Editing a minibinder against an SH3b domain-containing protein

A tryptophan on a beta strand was the landmark of this site on an SH3b domain-containing protein from Alphaproteobacteria, and several side chains of a 73-residue minibinder gathered around it. All structures and outcomes described here were computed, not measured.

Target sequence: MRLWIALILLTAAPVAAEELADGRSGLAVPRFVSIKPSKAYLRTGPGDQYPIAWEYVRAGLPVEVIKEWGIWRQLRDSDGTIGWMNKNLLTGERHAIVTRNIRTLYEGPDLQARPVWRIEPGAIVSVTLCEAAWCRITRDGKGGYIPRNQLWGVYPTESIAD

Starting binder: MEYIPSDFIDKALVIIVSKELWEKIVEKVKKGELVLVEATPVDGKKKVALFFRPRSRFGFADKVKKELLEELK

In silico complex, binder last:
Amino acid sequence: MRLWIALILLTAAPVAAEELADGRSGLAVPRFVSIKPSKAYLRTGPGDQYPIAWEYVRAGLPVEVIKEWGIWRQLRDSDGTIGWMNKNLLTGERHAIVTRNIRTLYEGPDLQARPVWRIEPGAIVSVTLCEAAWCRITRDGKGGYIPRNQLWGVYPTESIAD
Amino acid sequence: MEYIPSDFIDKALVIIVSKELWEKIVEKVKKGELVLVEATPVDGKKKVALFFRPRSRFGFADKVKKELLEELK
Repeated sequence: MRLWIALILLTAAPVAAEELADGRSGLAVPRFVSIKPSKAYLRTGPGDQYPIAWEYVRAGLPVEVIKEWGIWRQLRDSDGTIGWMNKNLLTGERHAIVTRNIRTLYEGPDLQARPVWRIEPGAIVSVTLCEAAWCRITRDGKGGYIPRNQLWGVYPTESIAD
Repeated sequence: MEYIPSDFIDKALVIIVSKELWEKIVEKVKKGELVLVEATPVDGKKKVALFFRPRSRFGFADKVKKELLEELK
């Protein structure tokens, strides 16, 4: 009767990754955020010593934080490009990109609601509400409801409230 | 029903280029085939941020990089 035992010793806490996240936000990872300035460098690593690979030239561009390291965020963009950016270049304001096809915005969160706008794929929009299968979006004083699966920048099941 | 237009989403490729490649870039900018966002000297080379025209919206980043470097050879 001995011992079924012992080899649970592998529960020793992993030390490194969680301990190295000084300057972490305390927010969910992954999460969507937006680029705050009109120009922002995307680097190959978490620090100013790492080479710049891309320069984003669009304020409000949605990106996904997939990792945090100190004050640095590893981002994925809608093209699938991955790189690192300082957290001070990011805002929690939510935006999304309309995907693939010309889409219809509706007056309410219902396919039977009155259509009010057509919107081209690639349009960047503010996301003001997401609930169930629908998000409410706005751009330049125009807005309406769109199915969430027609956007890049929102998760399938997340709720966004004003 | 009116349209809300696409944004022209620009993600500029940042590369460090030799004098030879820089001169090819300048020629393509003059022809309107590239847009130069910025250029900064670095040890006798140039750090440039650029994208090319005509642009497909939502072009693949890696594909654009490959095509640009190939075209500039």

At the start, binder residues 1 to 7 formed a loop running along target residues 115 to 124. The binder's first strand paired with the target backbone at A53 and E55, while binder K11, L13, V14 and A61 surrounded the tryptophan, target W54. Each variant was made from the best design so far, called the baseline, and compared with it.

1. When P5E+I9M went into the binder, predicted affinity fell sharply. In the binder's opening loop, P5 had hydrogen-bonded through its backbone to target R139, and I9 had grazed target R58. The variant could not be placed reliably. Losing proline's rigidity may have loosened the loop, but neither edit was tested alone.

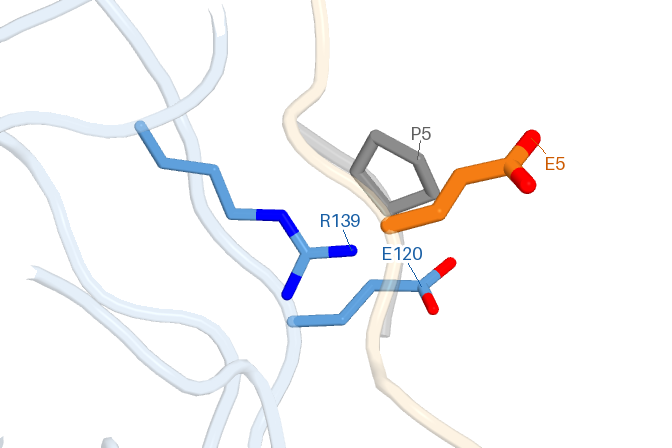
Binder edit P5E is shown near target E120 and R139, with the old side chain gray, the new one orange and target residues blue. In every panel, a dashed line is a polar contact in that particular model; the text goes by what most predictions agree on, which may be fewer bonds.

2. With Y3D, modelled binding deteriorated severely. The binder's tyrosine had rested against target I102 and R118 and hydrogen-bonded to the latter, whereas the variant found no dependable position. Aspartate can pair with arginine, but its charge apparently could not replace the ring's reach and packing surface.

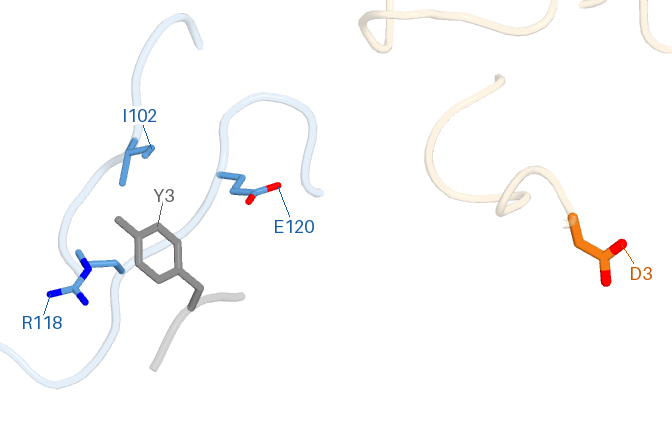
Y3D is overlaid on the earlier pose beside target I102, R118 and E120.

3. The predicted effect of I9P+E38N on target engagement was a large reduction. Binder I9 had only brushed target R58, while E38, on the binder's second strand, had hydrogen-bonded to target Y41 despite the nearby negative charge of target E55. No trustworthy complex emerged, and either edit could have been responsible.

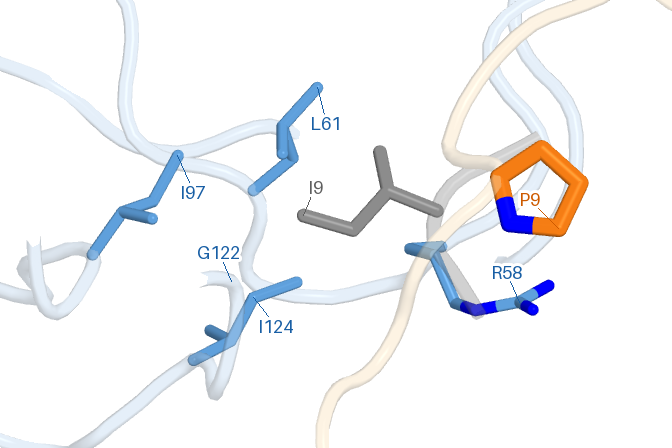
I9P is shown with target R58, L61, G122 and I124.

4. Per the model, E38D+K47H probably impaired recognition of the target greatly, leaving the binder's placement uncertain. The shorter aspartate may have failed to reach target Y41. However, binder K47, on the third strand at the fringe of target Y41 and I52, changed at the same time.

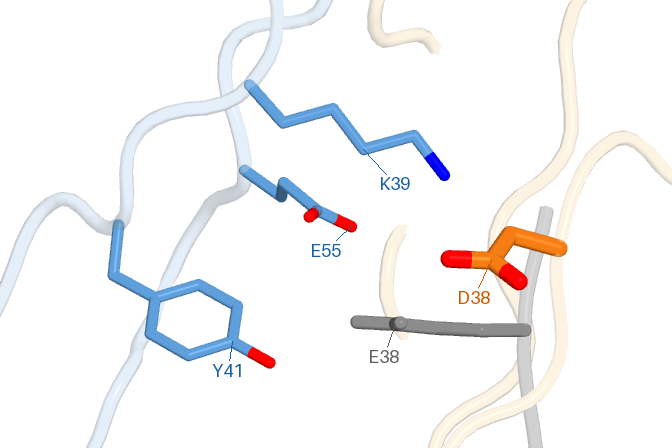
E38D is overlaid on the earlier pose near target K39, Y41 and E55.

5. D10L+D62E was predicted to enhance affinity and became the baseline. Binder L10 kept the backbone hydrogen bond to target V57 and added packing against target R58 and L61, whose hydrocarbon portions plausibly suited leucine better than aspartate. On the binder's second helix, the longer E62 reached target T81 with a hydrogen bond, and binder F51 also met target V57. The credit could not be divided between the edits.

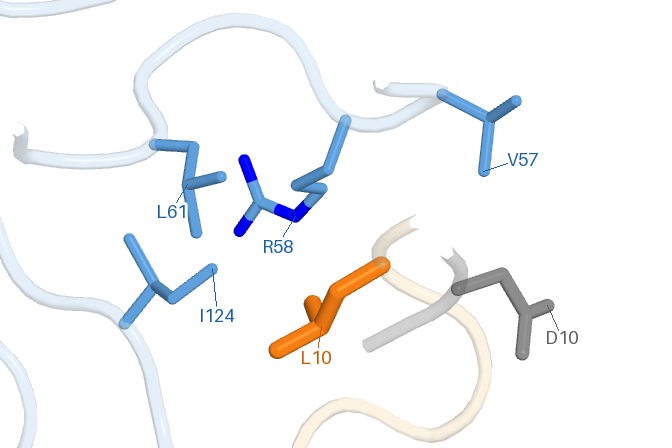
D10L is shown among target V57, R58, L61 and I124.

6. When I4L+S6M was introduced, predicted affinity held about level, and the baseline stayed. Binder L4 still lay against target W117, I119 and K142, though no longer R139. Binder M6 kept a backbone hydrogen bond to target E120 but lost serine's bond to target P121, which therefore seemed dispensable.

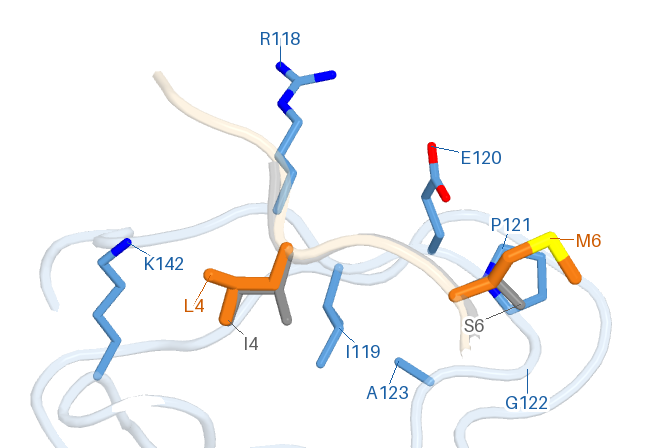
I4L+S6M is shown along target R118 to A123 and K142.

7. With K47R, computed binding improved, and the edit was carried forward. The binder's lysine had hydrogen-bonded to target Y41, whereas arginine leaned on target I52. Binder E38 regained its bond to Y41 and binder V14 packed against target A53, although binder F51 left target V57. Arginine's longer, flat-ended side chain may have fitted this edge of the site better.

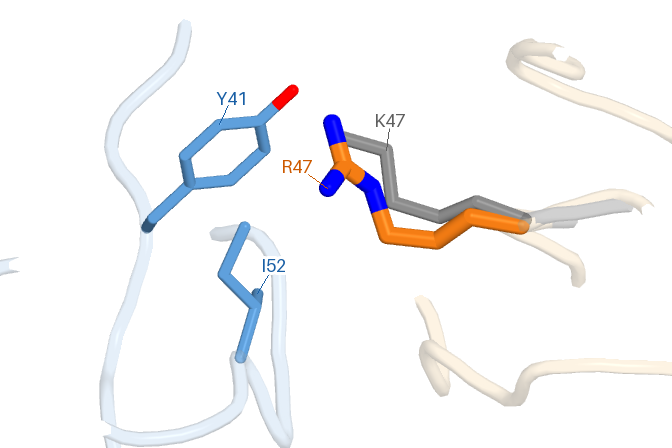
K47R is shown beside target Y41 and I52.

8. The modelled effect of L13I+A61S was much weaker engagement. Both original binder residues had touched target W54, one from the first strand and one from a loop. Changing the branching of one and the polarity of the other may have disturbed that packing in this background, but there was no reliable structure to check.

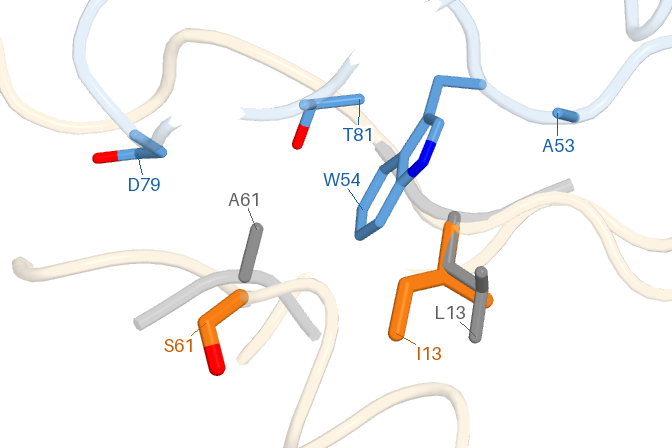
L13I+A61S is shown around target A53, W54, D79 and T81.

9. According to the model, D7L+E62M probably harmed recognition severely, and no convincing complex formed. Binder D7 had made salt bridges with target R58 and R139 and a hydrogen bond to the backbone of target I124, none of which a leucine side chain can supply. Binder E62 had only skimmed target W54 and T81 in this baseline, making D7L the likelier, though unproven, cause.

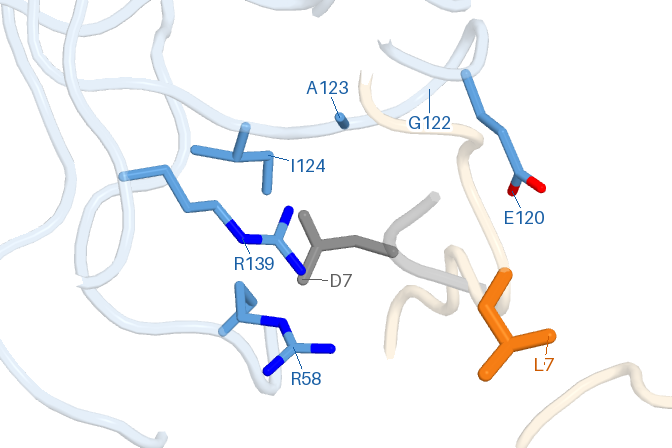
D7L is overlaid on the earlier pose among target R58, G122, I124 and R139.

10. A61S alone was predicted to reduce affinity. The binder's alanine had sat against target W54, but serine made no lasting contact, perhaps because a hydroxyl suited the ring less well than a methyl. Binder F51 and F60 gained packing, while binder V14, E38 and R47 lost their respective contacts with target E55, Y41 and I52.

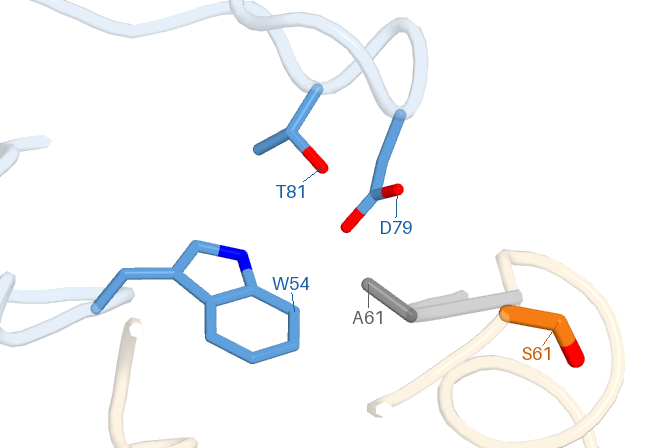
A61S is shown near target W54, D79 and T81.

11. When P5D+S6A+K11R went in, expected affinity fell. Binder D5 brought a negative charge close to target E120, and binder A6 lacked the hydroxyl that had bonded to target P121. Binder R11 preserved the salt bridges with target D77 and D79. Repulsion at position 5 was a plausible explanation, although it was not isolated.

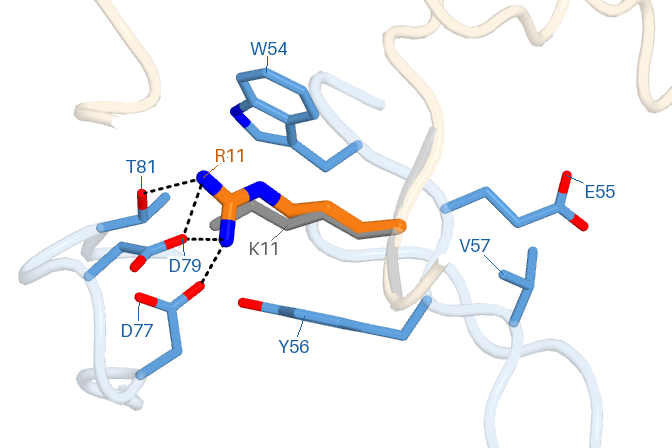
K11R is shown with target W54, Y56, D77, D79 and T81.

12. With I16V, predicted binding persisted essentially unchanged, and the edit was not kept. Neither side chain at this position on the binder's first strand made steady contact with the target, so trimming one carbon presumably mattered little.

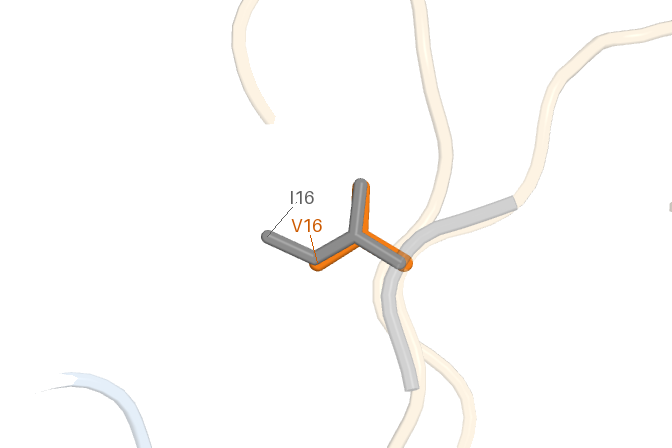
I16V is shown with no target residue close enough to draw.

13. The computed effect of P5T+L13I+E38N was reduced engagement. Binder T5 retained the backbone bond to target R139 and touched target E120, and binder I13 still met target W54. Binder N38, however, lost the bond to target Y41, while binder V14 and R47 slipped off target E55 and I52, respectively. Those losses may have outweighed any relief from removing a negative charge near E55.

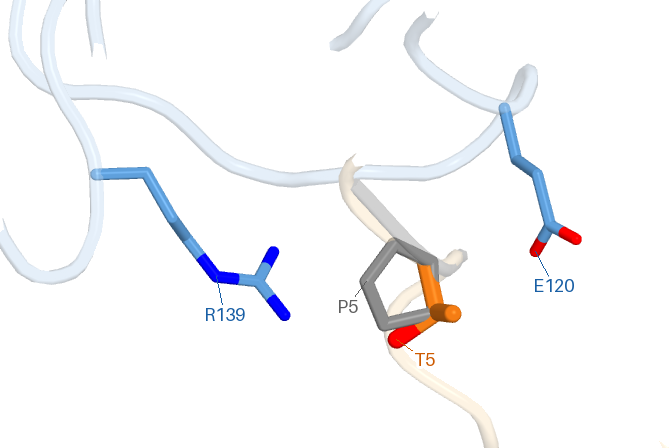
P5T is shown beside target E120 and R139.

14. Per the model, A49T probably left recognition intact, and the baseline stayed. On the binder's third strand, alanine and threonine alike only grazed target E55. Contacts shifted elsewhere, perhaps offsetting one another: binder F52 reached target W54, for example, while binder E38 let go of target Y41.

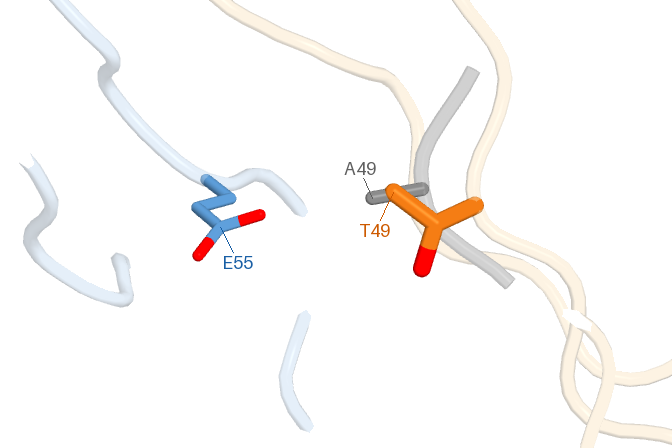
A49T is shown next to target E55.

15. S6F+D7L+K11R was predicted to reduce affinity greatly, with no credible placement of the binder. Arginine at binder position 11 had earlier preserved the local salt bridges, so suspicion fell again on removing binder D7 from between target R58 and R139. A bulky phenylalanine near target P121 could also have contributed.

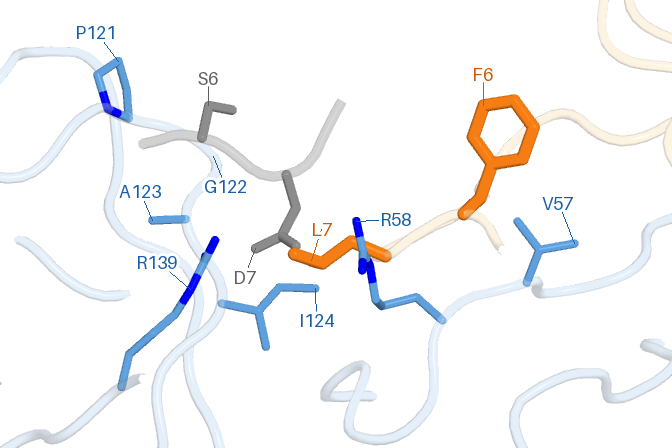
S6F+D7L is overlaid on the earlier pose near target R58, P121, I124 and R139.

16. When I4L went in alone, modelled affinity held roughly steady, and the edit was not adopted. Leucine again lost contact with target R139 but kept the packing against W117, I119 and K142 and the backbone bonds to R118 and E120. This patch of the target seemed to accept either hydrophobic shape.

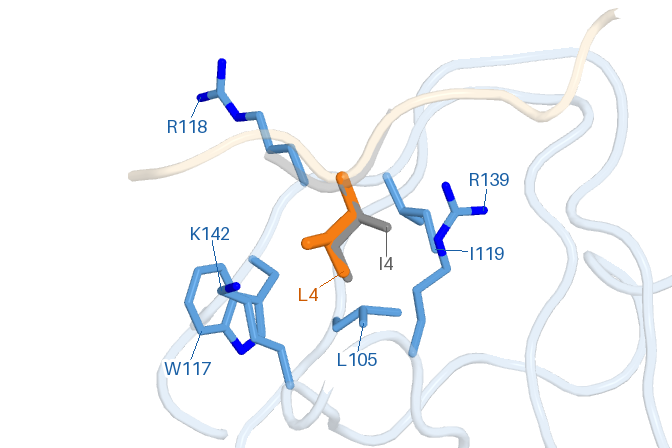
I4L is shown among target W117, I119, R139 and K142.

17. With I9P+L13I+A61S, predicted binding improved, and all three edits entered the baseline. The backbones of binder P9 and D7 now hydrogen-bonded to target R58, although D7 gave up its salt bridge there. Binder I13 stayed against target W54, binder S61 only brushed it, and binder F60 joined them, while binder F8 met target G122. Because L13I+A61S had fared so poorly on the same baseline, I9P made the difference, perhaps by holding the loop in a favorable shape. Its benefit seemed to depend on context, given the poor result alongside E38N in variant 3.

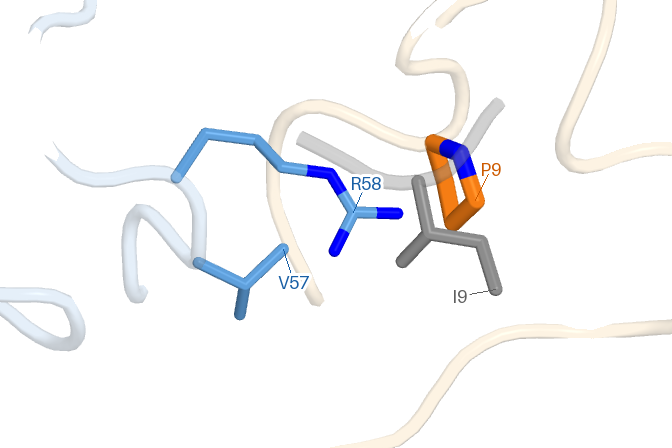
I9P is shown beside target V57 and R58.

18. The predicted effect of the reversal R47K was a large drop in engagement, so arginine stayed. Binder R47 had rested on target I52, whereas lysine found no steady partner, and a new salt bridge between binder E38 and target K39 evidently did not compensate. As in variant 7, arginine's shape appeared to offer something that positive charge alone did not.

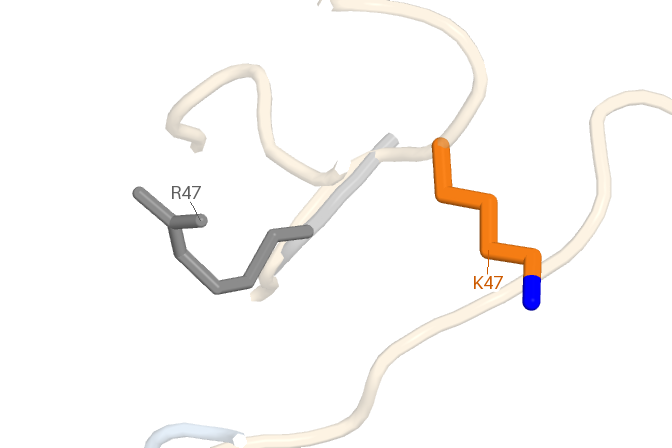
R47K is shown with the old binder laid onto the new pose and no target residue close enough to draw.

The best design overall was variant 17, which carried I9P+D10L+L13I+K47R+A61S+D62E. It was predicted to bind far better than the starting design, and its interface was modelled with confidence.

Final binder: MEYIPSDFPLKAIVIIVSKELWEKIVEKVKKGELVLVEATPVDGKKRVALFFRPRSRFGFSEKVKKELLEELK

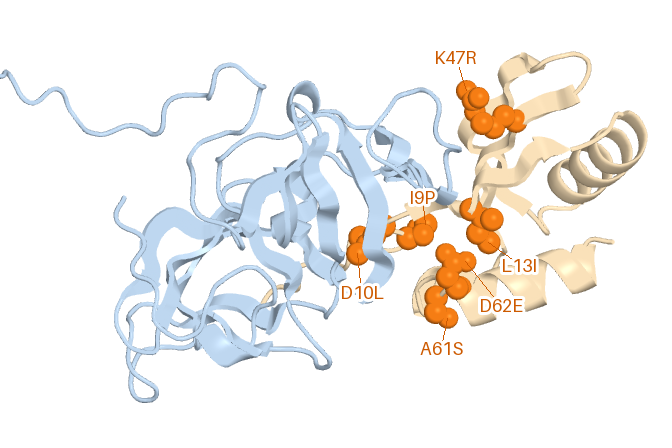
The whole final complex is shown with the target pale blue, the binder pale orange and side chains that differ from the start as orange spheres.

Taken together, the predictions favored a binder that followed the target's exposed backbone, around R118 to G122 and A53 to V57, and matched the side chains along the way. In the binder's opening loop, that meant tyrosine at 3 against target I102 and R118, isoleucine or leucine at 4 against target W117 and I119, and aspartate at 7 near target R58 and R139. Proline at 9 and leucine at 10 suited the region around target R58 and L61, at least with their accompanying edits.

Around target W54, the favored design had hydrophobic side chains at binder positions 13, 14 and 60, with a positive one at 11 facing target D77 and D79. Nearby, it kept glutamate at binder position 38 for target Y41, and the clearest single-edit gain was arginine over lysine at binder position 47, against target I52. The predictions argued against replacing binder Y3 with aspartate and, less directly, against acidic residues at 5, leucine at 7 and shorter side chains at 38. Serine at binder position 61 was best avoided unless proline at 9 and isoleucine at 13 came with it.